The starting design is a 63-residue minibinder modelled against a bacterial dehydrogenase. Every structure and binding outcome here is a computer prediction, with nothing measured in the lab.

Target sequence: MKKSILIVLIAFGFNSFSQAQGKQNNKTNSNNTLNLKKMNDQKNETQSFNEYQEVLKALQPYIKSAKTGDGKLSRSAFYDHADIIGSMNGKYIHQTADQFGKDLSSFGASENVQHHVAWIDISGPAAAAKVEFIDWLGFRFTDFFVLYKKNGEWKISGKVYDSHSQN

Starting binder: SKMEQNAPVMSDAQLKAMAVFINIFLDNPDDYGVTPEEYEENQEDLRVVEAELKKRGVTYEYR

The predicted pose of the binder on its target:
């Protein structure tokens, strides 16, 4: 997963037209074919970048809800049948998105929470992401998300997490 | 208990969040697969957390 993102970013970032211009001594046909490939590669790079931004946007209601304690906002980021699984105080917890949203509203705001999106990995309509939180309810959370794009919209279909709580 | 060792060094925010988590388990043991032994452990952990909060003059809300 991480390797695929790095390979795509490296491939999109490295090739410029400068090499092609410096080596145009033989084939107009070869040059035209190379130019068409570069145009297609640039289009693919733009689509990949836009899709990354769309997945990042899909995570924002959940991420913002950590700070505000807005359980309805958190709920809006998930499919109806999403599963949320993790632990706190050594106890296994399995929640629906509705239960998690209601519980979040009970915990309230975390004024000082900070987050870091460690990676996003996308394959067609499927994605995974890792988000780190510090100072959420006074705890650190490591969240792993799976997302799906349905009818042009990304939503979270599952989250598993580590609370780093005293287990 | 482990909670007796940990509660004094937890922040107010951590203690409040822990109290809410434990109450959710005690109110919904079947939903969360809480065994009778785990239920008793959570009851004791809640007493420890609430005692520490009371000692600090801190309250929490649940429900």
């Amino acid at each position: 997963m991480k390797k695929s993102i790095l390979i795509v970013l490296i491939a999109f970032g490295f090739n410029s037209f400068s090499q092609a211009q410096g080596k145009q001594n033989n084939k107009t046909n070869s040059n035209n074919t190379l130019n068409l490939k570069k145009m297609n590669d640039q289009k693919n790079e733009t689509q990949s970048f836009n899709e990354y931004q769309e997945v990042l946007k899909a995570l924002q209601p959940y991420i913002k809800s950590a700070k505000t304690g807005d359980g309805k906002l958190s709920r809006s980021a998930f499919y109806d049948h999403a599963d949320i699984i993790g632990s706190m105080n050594g106890k296994y917890i399995h929640q629906t998105a509705d239960q998690f949203g209601k519980d979040l509203s009970s915990f309230g705001a975390s004024e000082n929470v900070q987050h870091h999106v460690a990676w996003i990995d996308i394959s067609g309509p499927a994605a995974a992401a890792k988000v780190e939180f510090i100072d959420w309810l006074g705890f650190r959370f490591t969240d792993f998300f799976v997302l799906y794009k349905k009818n042009g919209e990304w939503k979270i279909s599952g989250k598993v997490y580590d609370s780093h709580s005293q287990n | 208990s482990k909670m007796e060792q940990n509660a004094p060094v937890m922040s107010d925010a951590q203690l409040k969040a822990m109290a809410v988590f434990i109450n959710i388990f005690l109110d919904n043991p079947d939903d969360y697969g809480v065994t009778p032994e785990e239920y008793e452990e959570n009851q004791e952990d809640l007493r420890v957390v609430e005692a520490e909060l009371k000692k600090r003059g801190v309250t929490y809300e649940y429900r």

The binder's second helix lies across a largely hydrophobic patch. Its A17, V20 and F21 gather around target F107, while M18, F21 and F25 between them cover target M88, I93 and F139. Binder Q14 hydrogen-bonds to the backbone of target G138, and binder I24 rests against target D103. At the edges, binder K2 and N6 reach the target's C-terminus, Y32 meets target Q95, and the third helix makes polar contacts with target N89 and K91.

Each trial is compared with the incumbent, the best design so far.

## Trial 1: Positions 13 and 38

Binder A13 grazes target L137 and G138, while E38 has no regular partner. Is the target predicted to be bound less tightly after A to W at position 13 and E to W at position 38?

Prediction: Yes, far less tightly, so the starting design stays. The variant cannot be placed reliably. Tryptophan may crowd the target loop beside position 13, though either change could be responsible.

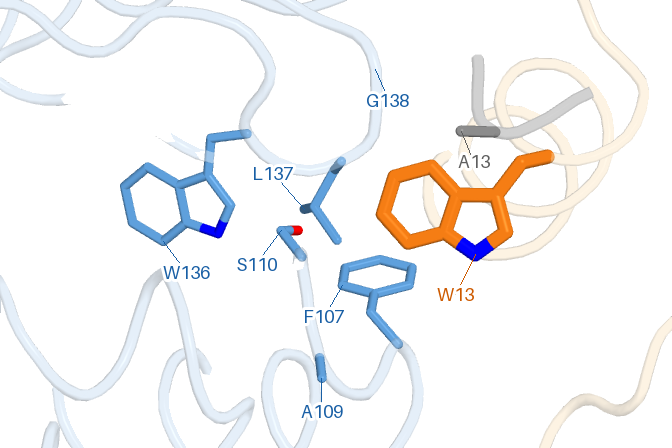
A to W at position 13 near target F107 and W136 to G138, with the old side chain gray, the new one orange and target residues blue. Only one of the repeated predictions is pictured each time, with dashes for its possible hydrogen bonds; the text counts only contacts that most of the models share.

## Trial 2: Positions 20 and 38

Binder V20 leans on target F107, and E38 is unengaged. Does V to M at position 20, with E to Q at position 38, improve modelled recognition?

Prediction: No, recognition worsens, and both are dropped. M20 reaches target S106 as well as F107, Q38 stays free, and binder A17 loses target L137. Flexible methionine may fit less snugly than valine, though it is not tested alone.

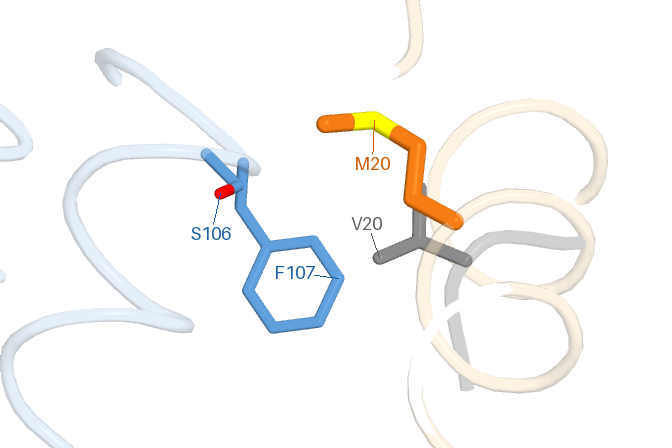
V to M at position 20, beside target S106 and F107.

## Trial 3: Positions 38 and 45

Binder D45 hydrogen-bonds to target N89, while E38 holds nothing. Is E to Q at position 38, with D to F at position 45, positive, negative or null for predicted affinity?

Prediction: Null, most likely, so the incumbent stays. Q38 finds no partner, and F45 gives up the hydrogen bond and only brushes target K91. That bond appears dispensable here.

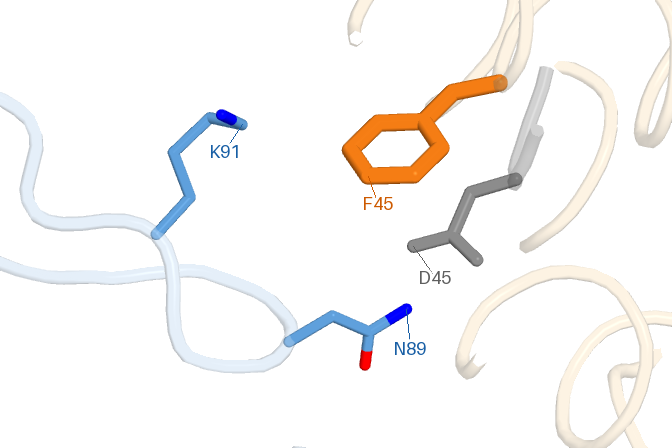
D to F at position 45, near target N89 and K91.

## Trial 4: Position 20

Binder V20 touches only target F107. Is V to I at position 20 expected to give the target a stronger partner?

Prediction: Yes, a stronger partner, and the new incumbent. I20 contacts both target S106 and F107. Elsewhere, target K91 switches its salt bridge from binder E41 to E38, and binder K2 releases target N167. Methionine reaches the same two residues, so shape probably matters: isoleucine adds a carbon while keeping valine's stiff branch near the backbone.

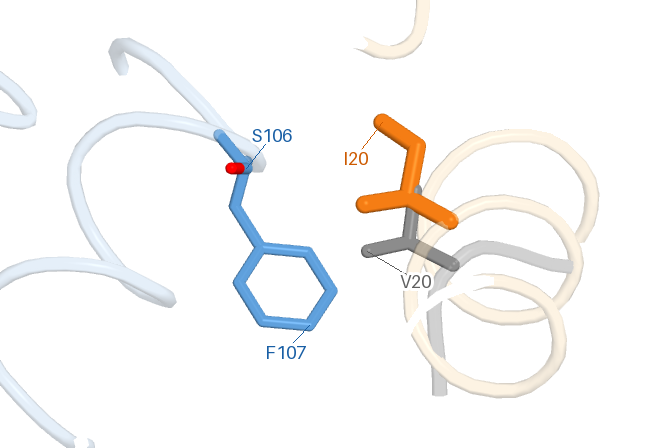
V to I at position 20, against target S106 and F107.

## Trial 5: Position 20

Binder I20 now spans target S106 and F107. Does the variant with I to S at position 20 show enhanced computed affinity?

Prediction: No, greatly diminished, and isoleucine stays. S20 touches only target F107, while binder A17 loses that ring and binder F21 loses target I93. Small, polar serine likely leaves the patch poorly covered and loosens the packing nearby.

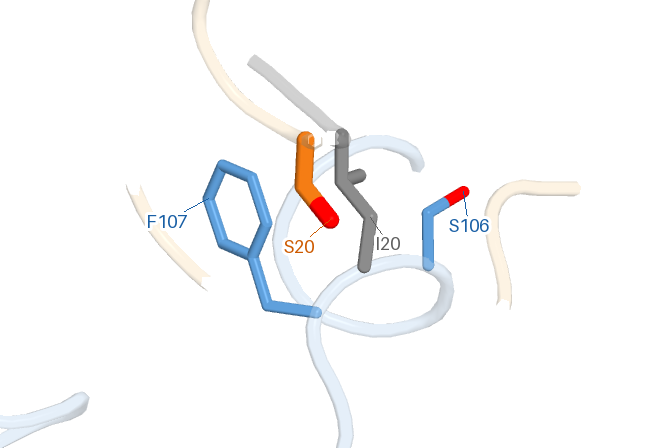
I to S at position 20, with target S106 and F107.

## Trial 6: Positions 17 and 24

Binder A17 sits against target F107 and L137, and I24 against target D103 and F107. Do A to V at position 17 and I to N at position 24 make the modelled binder less effective?

Prediction: Yes, less effective, so neither is kept. V17 meets target F107, W136 and F139, and N24 hydrogen-bonds to target D103. The binder shifts, and its F25 and Y32 both leave target I93. Extra bulk at 17 or lost hydrophobic surface at 24 could be the cause.

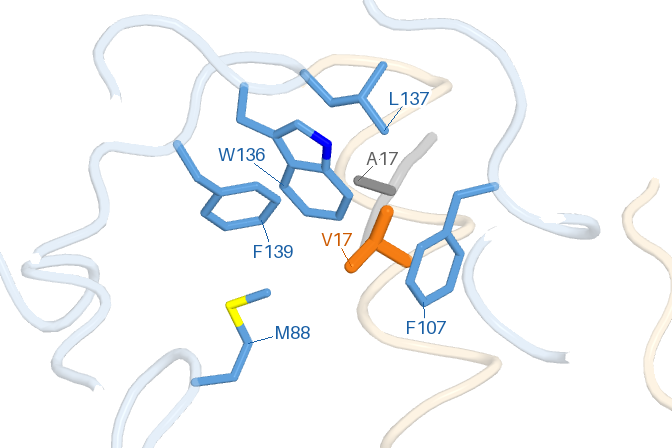
A to V at position 17, among target M88, F107, W136, L137 and F139.

## Trial 7: Positions 14 and 45

Binder Q14 bonds to the target's G138 backbone and lies against F139, while binder D45 bonds to target N89. Should we expect looser binding after Q to V at position 14 and D to E at position 45?

Prediction: Yes, much looser, and the incumbent holds. No trustworthy arrangement emerges. Valine's side chain cannot hydrogen-bond, and position 45 has already tolerated phenylalanine, so suspicion falls on position 14, without proof.

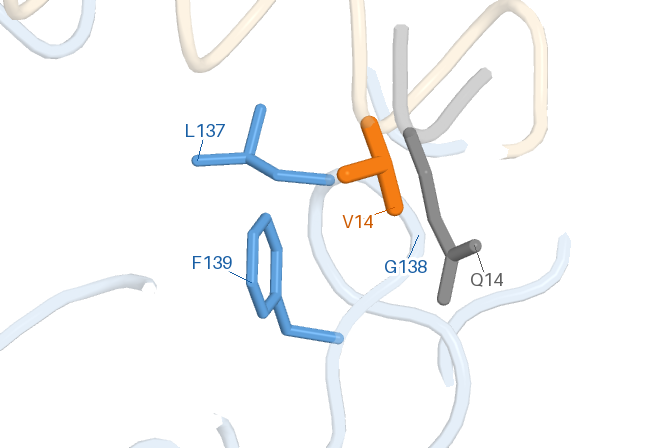
Q to V at position 14, by target L137, G138 and F139.

## Trial 8: Positions 17 and 25

Binder A17 nestles against target F107 and L137, and F25 covers target K91 and I93. Do A to I at position 17 and F to N at position 25 improve predicted recognition?

Prediction: No, recognition worsens sharply, and both are discarded. The binder's placement becomes uncertain. Isoleucine may overfill alanine's niche, and asparagine may leave target I93 exposed.

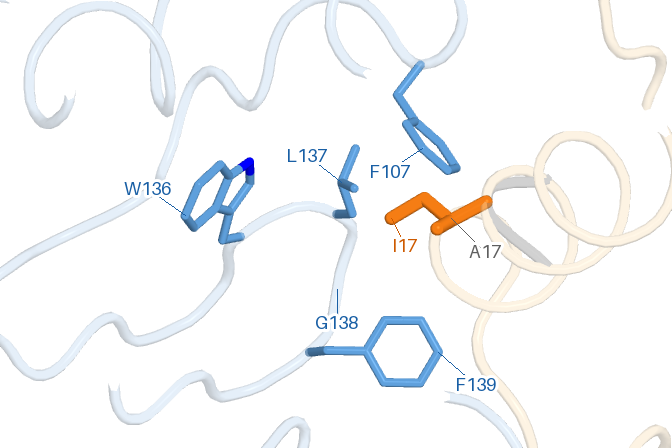
A to I at position 17, overlaid on the incumbent's pose near target F107, W136, L137 and F139.

## Trial 9: Positions 32 and 38

Binder Y32 lies on target I93 and Q95 and hydrogen-bonds to D103, while binder E38 pairs with target K91. How do Y to R at position 32 and E to Q at position 38 rate for predicted affinity?

Prediction: Negative, most likely, so neither carries forward. R32 only skims target I93, H94 and Q95, and Q38 loses the salt bridge. Binder D45 takes over that pairing, which hints that the missing tyrosine is the greater cost.

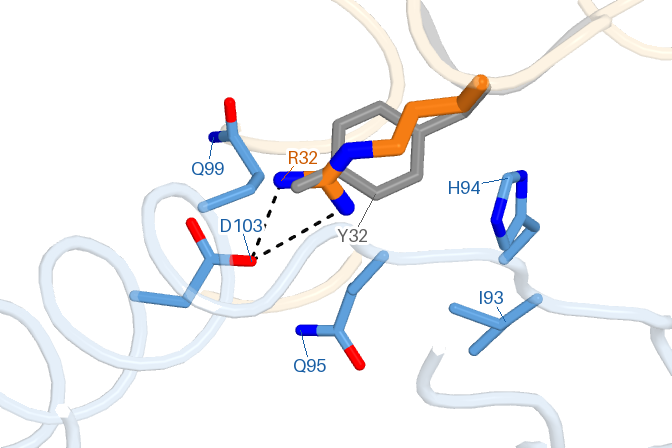
Y to R at position 32, near target I93, H94, Q95 and D103.

## Trial 10: Position 32

Binder Y32 combines packing against target I93 and Q95 with its bond to D103. Would Y to F at position 32 make a stronger predicted partner?

Prediction: No, a weaker one, and tyrosine stays. F32 moves to target Y92 and H94, and the third helix loses polar links to target K91 and N89. Only a hydroxyl is removed, so its bond to D103 probably helps position the ring.

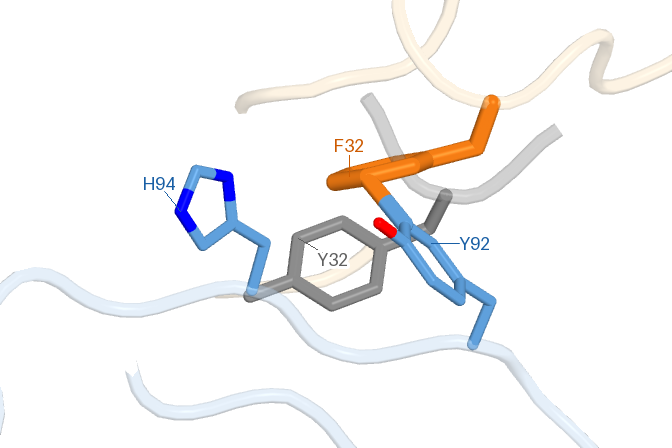
Y to F at position 32 beside target Y92 and H94, with the old binder overlaid on the new pose.

## Trial 11: Positions 14 and 31

Binder Q14 holds target G138 and F139, while D31 just reaches target H94 and Q99. Do Q to W at position 14 and D to H at position 31 enhance computed affinity?

Prediction: No, it is greatly diminished, and the pair is dropped. There is no dependable complex to inspect. Tryptophan may be too bulky to reproduce glutamine's backbone bond, although histidine could also contribute.

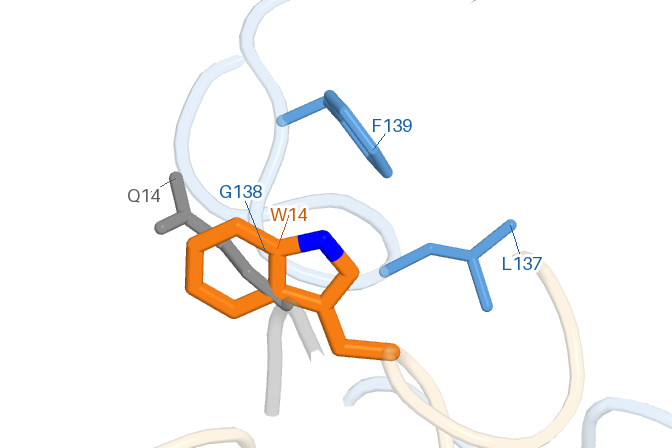
Q to W at position 14, next to target L137, G138 and F139.

## Trial 12: Positions 10 and 14

Binder M10 lightly touches target F139, next to Q14's bond with target G138. Are M to R at position 10 and Q to E at position 14 expected to make binding less effective?

Prediction: Yes, less effective, so the incumbent remains. R10 hydrogen-bonds to target N89 and the S165 backbone. E14 keeps its packing but loses the G138 bond, plausibly because glutamate lacks glutamine's hydrogen-bond donor. That loss may outweigh the gains.

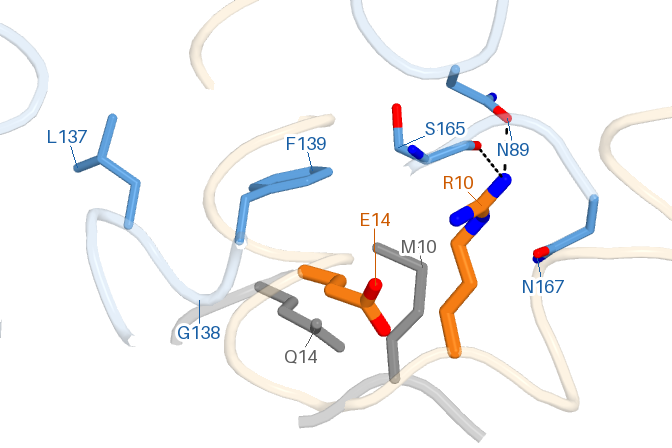
Q to E at position 14 and M to R at position 10, with target N89, G138, F139 and S165.

## Trial 13: Positions 22 and 61

Binder I22 has no lasting target contact, and E61 scarcely meets target S106. Is the target predicted to be held less tightly after I to S at position 22 and E to K at position 61?

Prediction: No, more tightly, and both join the incumbent. S22 grazes target K91, and K61 has no partner. Binder M10 and M18 gain contacts with target N89 and K91, respectively, while some other packing is lost. The contacts do not clearly explain the improvement.

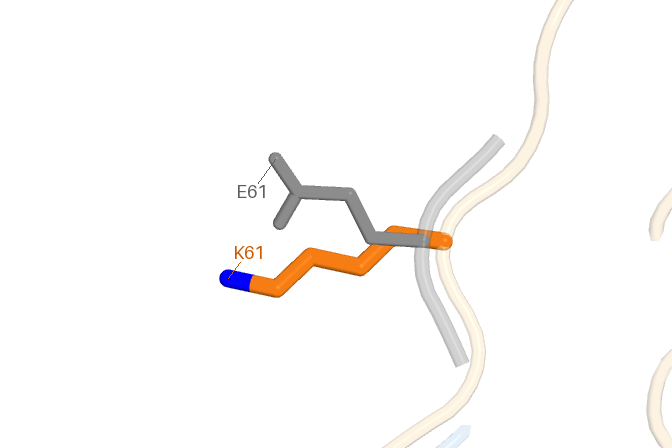
E to K at position 61, with no target residue close enough to draw.

## Trial 14: Positions 22 and 31

Binder S22 brushes target K91, and the backbone of D31 bonds to target Q99. Do S to D at position 22 and D to H at position 31 confer better modelled recognition?

Prediction: No, recognition is far worse, and neither is kept. D22 makes no stable contact, while H31 bonds to target Q99 and the H94 backbone. Binder M10 and M18 lose their recent gains. Aspartate may destabilize the second helix, but the changes are not separated.

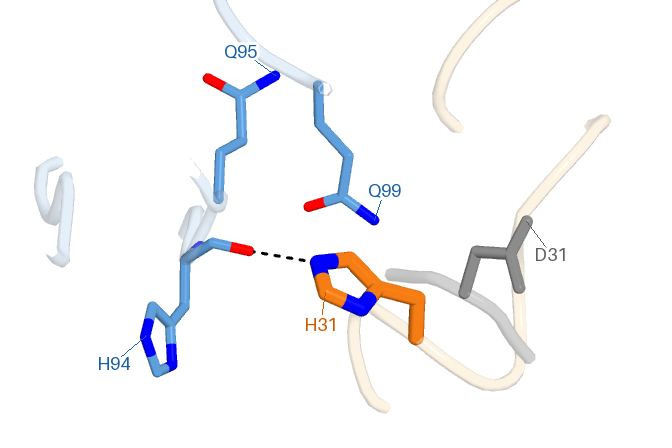
D to H at position 31, by target H94, Q95 and Q99.

## Trial 15: Position 3

Binder M3 makes glancing contact with target N89. Is M to F at position 3 positive, negative or null for computed affinity?

Prediction: Null, most likely, so methionine stays. F3 settles against target N89, while binder K2 loses a bond to the target's N167 backbone. These peripheral effects may cancel or simply matter little.

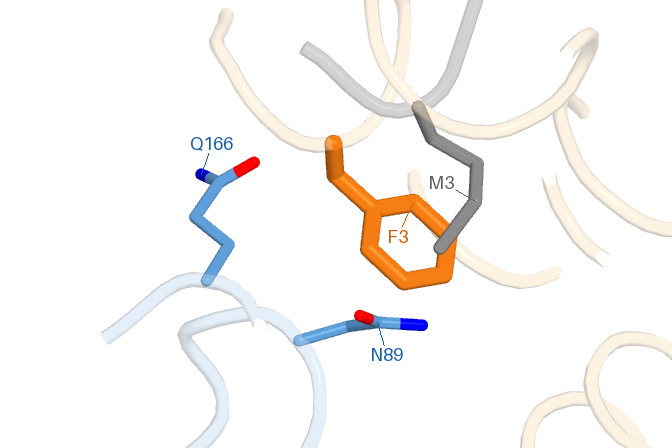
M to F at position 3, near target N89 and Q166.

## Trial 16: Positions 6 and 21

Binder N6 rests on target Q166, and F21 on target M88, I93 and F107. Do N to Q at position 6 and F to L at position 21 yield a stronger predicted partner?

Prediction: Yes, a far stronger one, which becomes the incumbent. Q6 hydrogen-bonds to target N89, and L21 fits against target K91, I93 and F107. Glutamine's longer reach may help, and leucine may seat the helix better than a rigid ring. Neither can claim the credit alone.

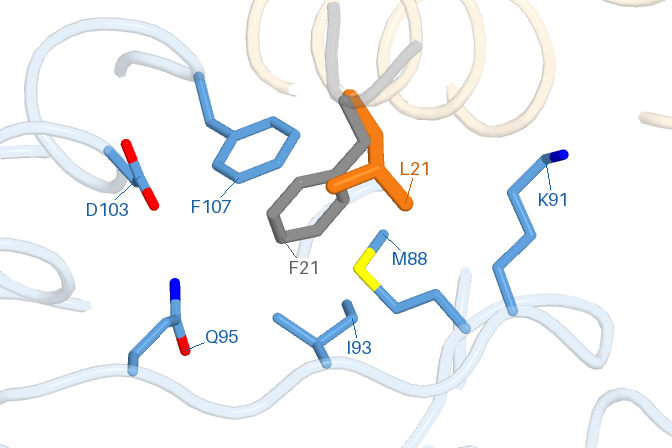
F to L at position 21, among target M88, K91, I93 and F107.

## Trial 17: Position 18

Binder M18 touches target M88, N89, K91 and F139. Does M to F at position 18 enhance predicted affinity over the incumbent?

Prediction: No, it is diminished, and methionine stays. F18 retains target N89 and K91 but loses hydrophobic M88 and F139. A flexible chain probably follows this surface better than a flat ring.

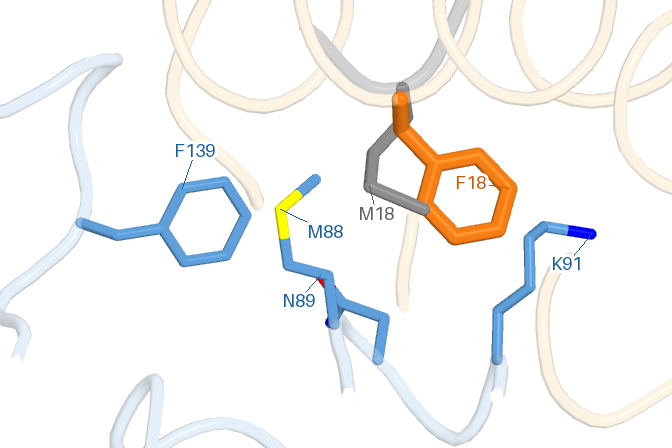
M to F at position 18, with target M88, N89, K91 and F139.

## What the target wants

The best design comes from trial 16 and is predicted to bind far better than the start. It carries N to Q at position 6, V to I at position 20, F to L at position 21, I to S at position 22 and E to K at position 61.

Final binder: SKMEQQAPVMSDAQLKAMAILSNIFLDNPDDYGVTPEEYEENQEDLRVVEAELKKRGVTYKYR

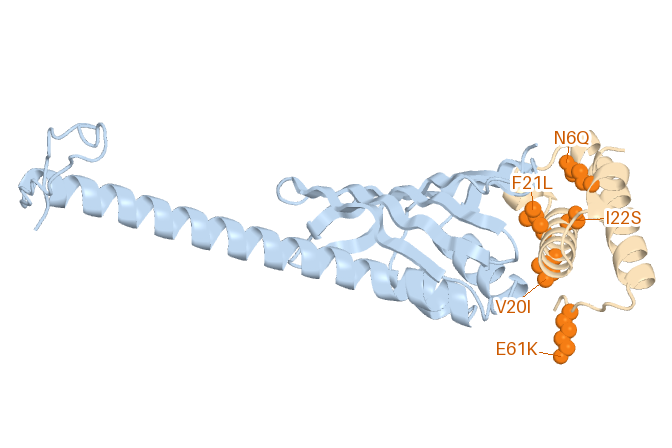
The final complex, with the target pale blue, the binder pale orange and side chains that differ from the start as orange spheres.

The predictions favor a hydrophobic helix face fitted to target M88, I93, F107 and F139. The clearest preferences on the binder are branched isoleucine at 20, flexible methionine at 18 and, in the following loop, tyrosine at 32 bonding to target D103.

Paired changes give softer support to glutamine at 14 for the target's G138 backbone, small alanine at 17, and hydrophobic residues at 24 and 25. Binder Q6 and L21 are favored together, as are S22 and K61. Polar contacts from the third helix to target N89 and K91 seem more interchangeable.

The predictions argue against serine at 20, phenylalanine at 18 or 32 and, less certainly, methionine at 20, histidine at 31 and added bulk at 13, 14 or 17. Several variants gain hydrogen bonds yet fare worse, so preserving the central fit appears to matter more than adding contacts around it.